Redesigning a minibinder against a Desulfobacterales ribosome-associated protein

The target is a ribosome-associated protein from Desulfobacterales, possibly a single domain of it.

Target sequence: MNEPIEGLDESAERPSRTQKKKAAIALQKVGEQLVTLKPAQLDELALPPELHEAVVETRAMKSHGARRRQLQYIGSLMRHVDTVQLQQGLELIASQAHQDVRQFKQVEQWRDELAAGKQDRFDWLVRQFPAIDRNELLRLVGAAQENASAAEQRKASRALFRYLRRFLEQNLT

Starting binder: SDIERLNALERRARRLRRQIDAAEDLLDEIDESEDGEGSSDEREFLLDYLEDLEIDLYEVKVAIREIRRRRAAQ

Predicted complex (target, then binder):
């Protein structure tokens, strides 16, 4: 007998070929995520130099075949990296990136509401952010509401957006 | 102090890079989307805004370099 060899518990203690294939696919997907990162994001992961260089080289590749081979090489390098820590770093980067886009759209909404004359939003912003100069905000909103050339409207819209964005930066430290 | 100023500038540079990245991501979404309507105006805003951010980031990097040069001369 009995508790024979490869046992009923192979998937729990020793991964099957199917489990090994799933693990390899997961590593390949992590490698693909690394290649899509912005340079500053990649630097934040503090990857081993060989892996970092391989990722950077992959970004420059135009040949599908060369890129495929490089991704396989990246996968092999990742066997020597703490993949749990790497995946946690990727999740934090993705979460921050999503938050940055949400904050961008929030400021766009504030700008559009102010340009449309929504006084409740104006009052809320002045109350919520003590650093706002009420008179400066009034001037920026007035400029964004004026019927002017397309170039002047874009400039006024950008100025209002940039002003509002400052106050989120002050609160995000 | 120079150390406090340097730390603040480095934090600002990191925030500017994240804002640049977010604007670029939104621009990529527009380019991948097949909605043509309104996209031209938002695309134009994003391009102009990115230019503003790149100028801001350059100025911060210059300020950082100047402080580091001054400290190295001590």

All structures and binding changes here were computed by a predictive model, not measured.

Round 1 made the replacement D21V in the binder's first helix, where Asp21 had rested against the target's Lys38. The modelled interface improved, making this the best design so far. Val21 touched both Lys38 and Gln41 of the target, and the binder's Asp28 gained a salt bridge to Lys38. Valine probably suited the hydrocarbon stems of those polar side chains, leaving the lysine's charged tip available.

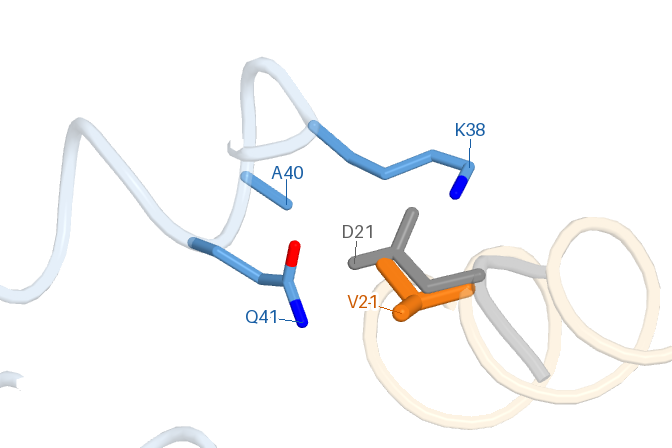
D21V beside the target's Lys38, Ala40 and Gln41, with the old side chain gray, the new one orange and target residues blue. These views use one predicted model apiece and draw its polar contacts as dashes; a bond that most other predictions lack is treated as absent in the text.

Round 2 combined R11Y and A22G in the first helix. Arg11 had no lasting contact, while Ala22 lay against the target's Asp100. The variant came out far behind in the prediction and was dropped. It could not be placed reliably on the target. Glycine removes a methyl group and tends to loosen helices, which may have contributed.

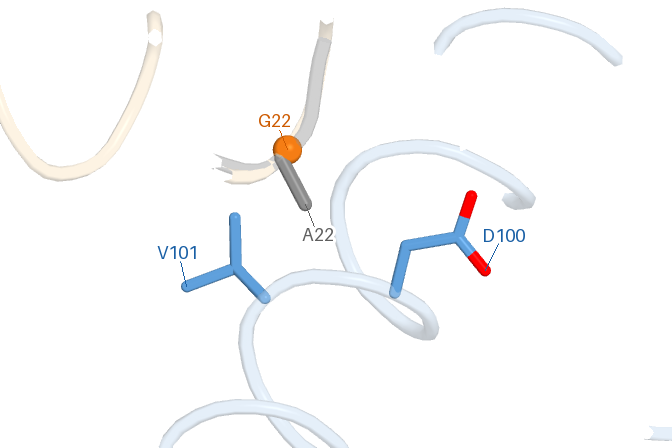
A22G overlaid on the earlier design's pose, with the target's Asp100 and Val101.

Round 3 paired A22R, at that same position, with Y49P in the second helix, where Tyr49 touched the target's Phe104, Phe161 and Arg162. Predicted affinity was much lower, and both were discarded. No dependable binding arrangement emerged. Proline removes the aromatic ring and disrupts helical hydrogen bonding, and arginine may also have been too large for alanine's place.

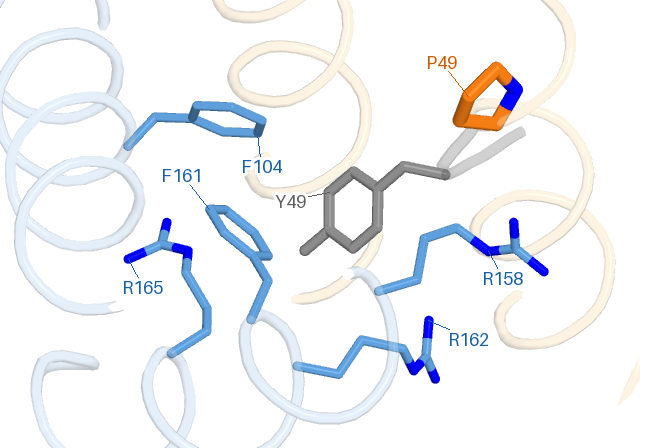
Y49P overlaid on the earlier design's pose, with the target's Phe104, Arg158, Phe161, Arg162 and Arg165.

Round 4 tried E29D and D52S. Glu29, in the first helix, only grazed the target's Lys105, while Asp52, in the second, formed a salt bridge with its Arg158. The predicted effect was strongly negative, so neither stayed. The binder's placement became uncertain, plausibly because serine cannot offset the charge of this arginine-rich surface.

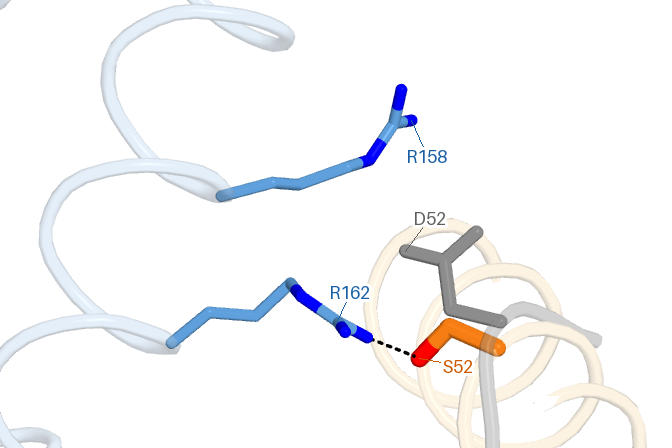
D52S with the target's Arg158 and Arg162.

Round 5 brought Q19R and Y49L. Gln19, in the first helix, had touched the target's Arg165 and hydrogen-bonded to its Glu169, and Tyr49 lay against the target's phenylalanines. The modelled interface deteriorated sharply, and the pair was set aside. No trustworthy complex was predicted. Leucine is hydrophobic but lacks tyrosine's flat ring and reach, which may have mattered here.

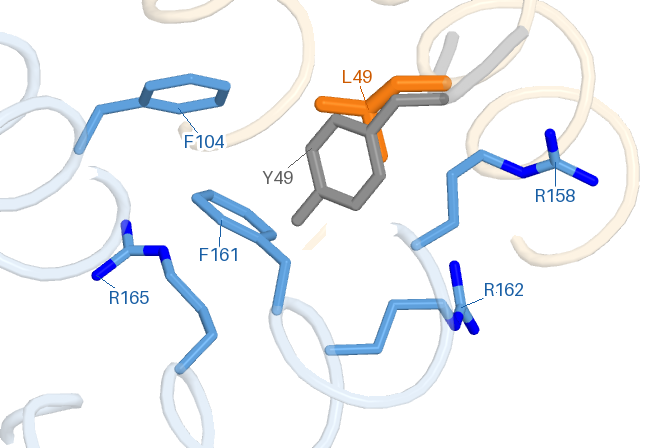
Y49L overlaid on the earlier design's pose, with the target's Phe104, Arg158, Phe161, Arg162 and Arg165.

Round 6 tested E24W and F45M. Glu24, in the first helix, touched the target's Lys38, and Phe45, in the second, touched its Phe104, Arg158 and Phe161. This variant came out behind in the prediction and was not kept. Trp24 found no stable partner, and Met45 retained only the target's Phe104. The binder also moved, losing first-helix contacts with the target's Ala40, Gln41 and Asp100. The salt bridges it gained elsewhere apparently did not compensate.

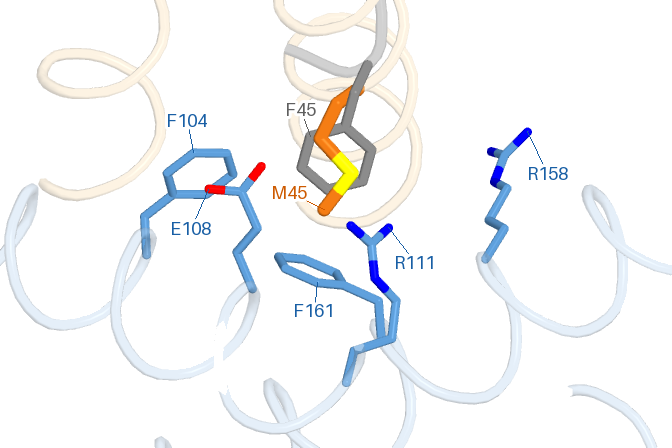
F45M with the target's Phe104, Glu108, Arg111, Arg158 and Phe161.

Round 7 put R18D and A23F into the first helix. Arg18 had a salt bridge to the target's Asp100, and Ala23 had no regular partner. Predicted affinity was far lower, and neither was retained. The model could not settle on a binding position. Turning an attraction into a repulsion beside the target's Asp100 was a likely cause, though the bulky phenylalanine could also have interfered.

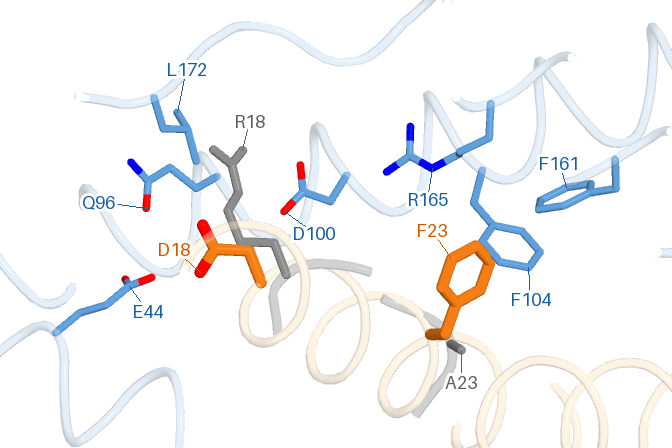
R18D and A23F overlaid on the earlier design's pose, with target residues including Gln96, Asp100, Phe104 and Phe161.

Round 8 combined N7L and F45R. Asn7, early in the first helix, had no lasting contact, while Phe45 sat against the target's Phe104, Arg158 and Phe161. The predicted effect was positive, and this became the best design so far. Leu7 stayed clear of the target. Arg45 formed a salt bridge with the target's Asp112, despite lying near its positive Arg111. The binder repositioned, bringing its Gln19 to the target's Asp100 and giving its Asp48 a salt bridge to the target's Arg154. The new charge pairs may have outweighed the lost aromatic contacts, although leucine could also have helped by stabilizing the helix.

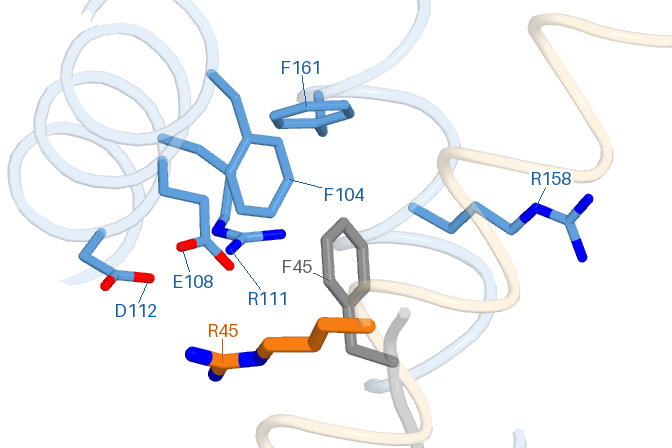
F45R with the target's Phe104, Glu108, Arg111, Asp112, Arg158 and Phe161.

Round 9 tried R15N and L46F. Arg15, in the first helix, just brushed the target's Glu169, and Leu46, in the second, leaned on its Phe104. The variant fell far behind in the prediction and was abandoned. Its docking was unreliable. A rigid ring may have crowded the space that leucine filled, and asparagine is also a poorer helix former than arginine.

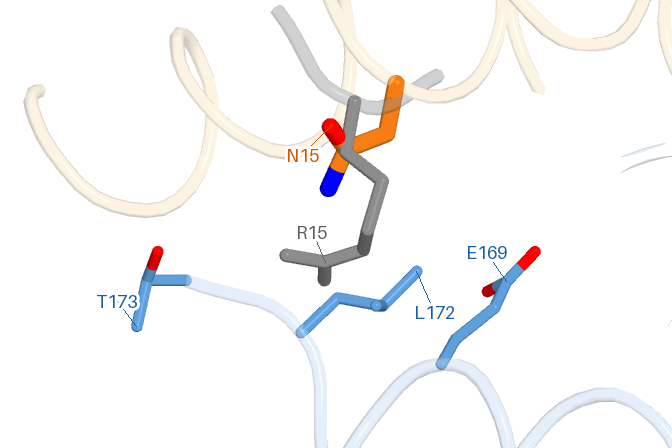
R15N with the target's Glu169, Leu172 and Thr173.

Round 10 made the replacements D25V and E44S. Asp25, in the first helix, had a salt bridge to the target's Lys38, and Glu44, in the second, had one to its Arg154. Predicted affinity was about the same, so the best design so far stood. Val25 lay against the target's Lys38, which paired with the binder's Asp28 instead, and Ser44 hardly reached the target's Arg154. The binder's Arg45 switched from the target's Asp112 to its Glu108. Both original salt bridges seemed dispensable, perhaps because neighbouring acids could cover for them.

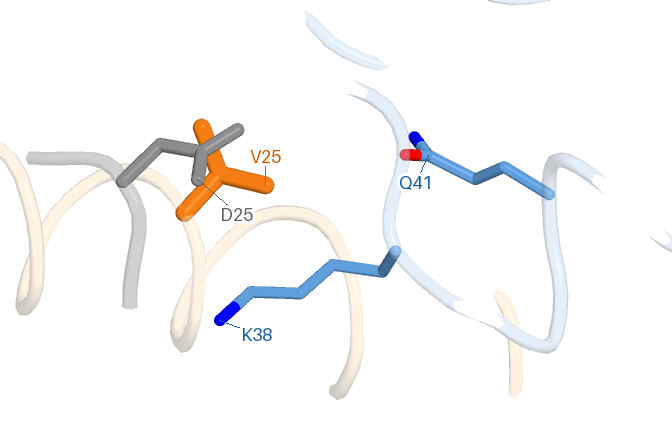
D25V with the target's Lys38 and Gln41.

Round 11 placed E44Y and R45W side by side in the second helix, where the old residues paired with the target's Arg154 and Asp112 respectively. The modelled interface deteriorated badly, and both were rejected. There was no credible pose to inspect. Since serine had been tolerated at binder position 44, the added bulk or the loss of Arg45's charge seemed likelier causes than the loss of Glu44.

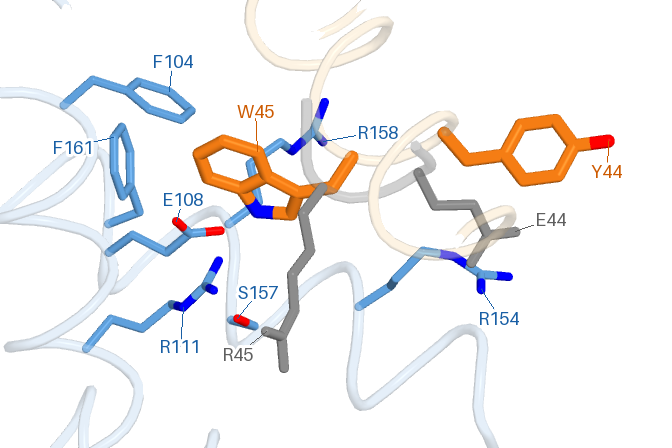
R45W and E44Y with target residues including Glu108, Arg111, Arg154 and Phe161.

Round 12 used E44Q and E51Q in the second helix, where Glu44 formed a salt bridge with the target's Arg154 and Glu51 with its Arg158. The predicted effect was heavily negative, and neither was carried forward. Gln44 still touched the target's Arg154, and Gln51 hydrogen-bonded to its Arg158, so the contacts survived without the charges. Given round 10, the cost probably came from neutralizing Glu51, or from removing both acids from this face together.

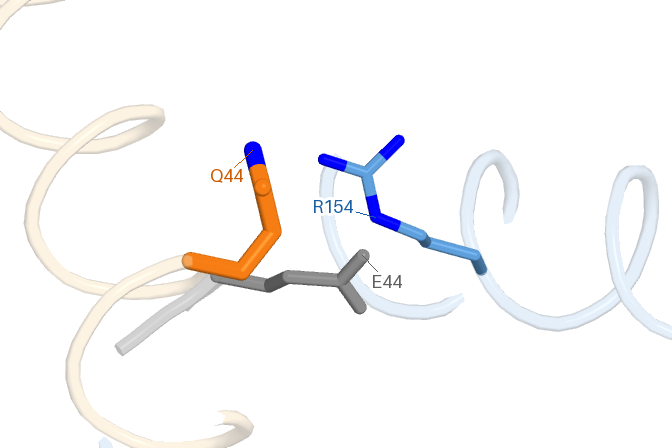
E44Q with the target's Arg154.

Round 13 paired Q19K with Y49L. By then Gln19 lay against the target's Asp100, and Tyr49 against its Phe104, Phe161 and Arg165. Predicted affinity was much lower, so the design stayed as it was. The binder had no well-defined placement. This echoed round 5, and the shared loss of the tyrosine ring was a natural suspect, though both rounds also changed binder position 19.

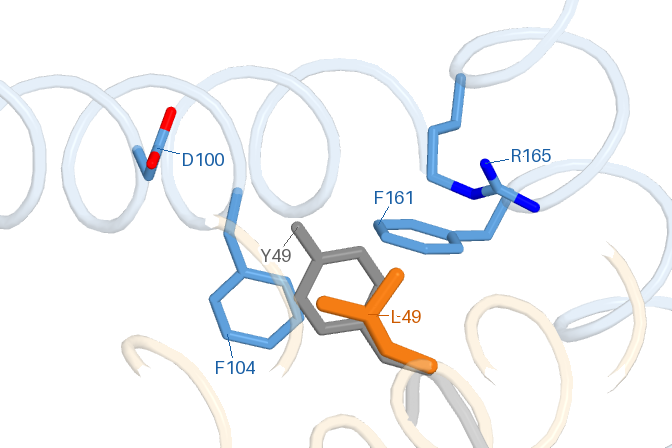
Y49L overlaid on the earlier design's pose, with the target's Asp100, Phe104, Phe161 and Arg165.

Round 14 tested D48E and D56A in the second helix. Asp48 had salt bridges to the target's Arg154 and Arg158, and Asp56 to its Arg165 and Arg166, while also lying near its negative Glu169. The variant came out far behind in the prediction and was discarded. The model gave no convincing complex. Alanine removed a charge facing the arginines, and the longer glutamate may have misplaced another.

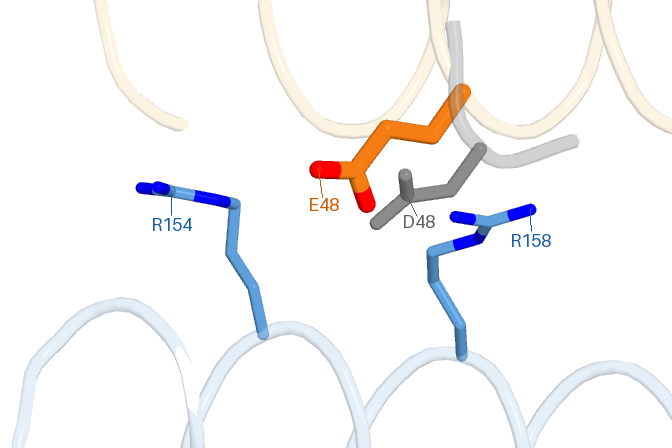
D48E with the target's Arg154 and Arg158.

Round 15 combined Q19K and Y58K. Gln19 touched the target's Asp100, while Tyr58, in the second helix, had no consistent contact. The modelled interface improved, and this became the best design so far. Lys19 kept the contact with the target's Asp100, added a salt bridge to it and hydrogen-bonded to its Gln103. Lys58 made no lasting contact. The new charge pair was the likelier source of the gain, though it was not tested alone. That also pointed more firmly to Y49L as the problem in round 13.

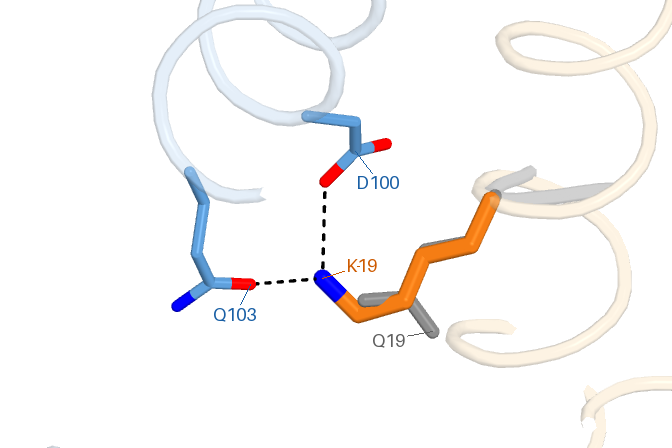
Q19K with the target's Asp100 and Gln103.

Round 16 tried L26M and D28A in the first helix. Leu26 rested on the target's Phe104, and Asp28 only skimmed its Lys38. The prediction came out about level, and neither was adopted. Met26 reached the target's Val101 as well as Phe104, Ala28 had no partner, and the binder's Ala22 lost the target's Ala97. Either flexible hydrophobic side chain seemed adequate at binder position 26.

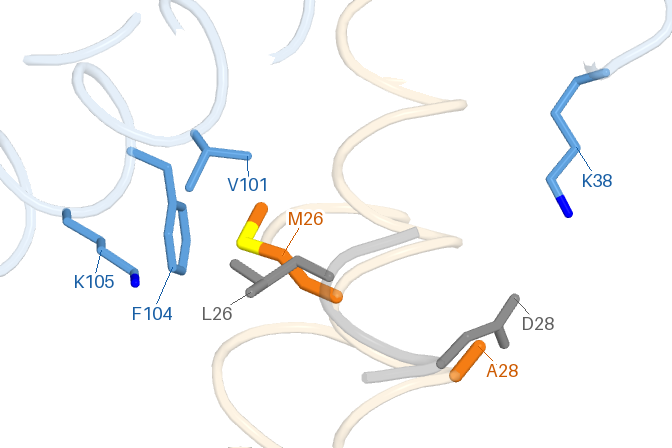
L26M and D28A with the target's Lys38, Val101, Phe104 and Lys105.

Round 17 made the single replacement E59Q in the second helix, where Glu59 had no stable contact. The predicted effect was neutral, and the glutamate stayed. Gln59 did not engage the target either, suggesting that charge mattered little this far from it.

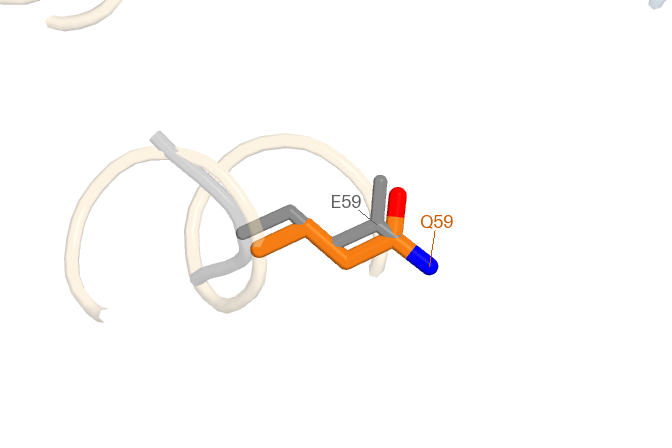
E59Q, with no target residue close enough to be drawn.

Round 18 brought R14I and A22Q to the first helix. Arg14 lightly touched the target's Glu44, and Ala22 sat against its Ala97. Predicted affinity was lower, and the pair was dropped. Ile14 had no partner, Gln22 met the target's Val101 instead, and the binder's Leu26 lost the target's Phe104. The larger glutamine may have nudged the helix away, although R14I could share the blame.

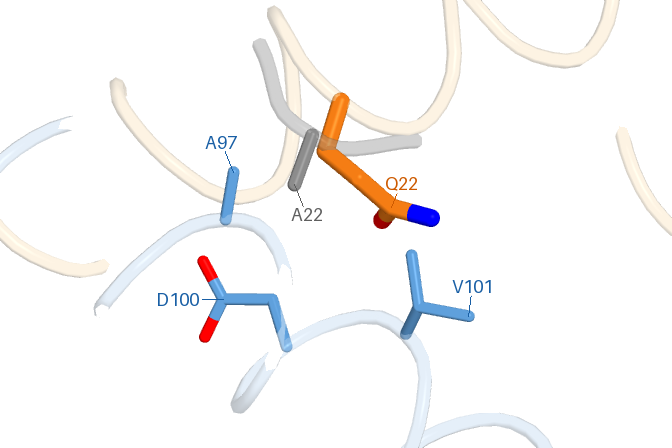
A22Q with the target's Ala97, Asp100 and Val101.

The overall best was the round 15 design, carrying N7L, Q19K, D21V, F45R and Y58K. It came out far ahead of the start in the prediction, with a confidently modelled interface.

Final binder: SDIERLLALERRARRLRRKIVAAEDLLDEIDESEDGEGSSDERERLLDYLEDLEIDLKEVKVAIREIRRRRAAQ

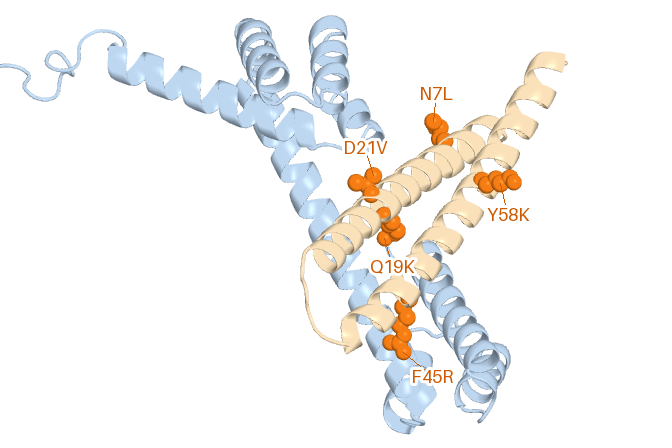
The whole final complex, with the target pale blue, the binder pale orange and side chains that differ from the start as orange spheres.

The predictions favor a binder with a hydrophobic centre flanked by matching charges. At the centre, the binder's Leu26, Leu46 and Tyr49 covered the target's Phe104, with the tyrosine also reaching the target's Phe161 and Arg165. Alongside, the binder's Asp48, Glu51, Asp52 and Asp56 faced the target's Arg154, Arg158, Arg162, Arg165 and Arg166, so those positions are best kept acidic. The binder's Glu44 looked more expendable.

Positive side chains were favored at binder position 19, facing the target's Asp100, and at 45, facing its Asp112. Valine at binder position 21 suited the target's Lys38 and Gln41, and alanine at 22 fared better than the variants with smaller or larger residues there.

The predictions argue against removing the ring of the binder's Tyr49, neutralizing its acidic stripe, putting an acid at its position 18, or adding bulky rings at its positions 44 to 46. Those warnings all came from paired replacements, so they are firmer about the overall pattern than about any one residue.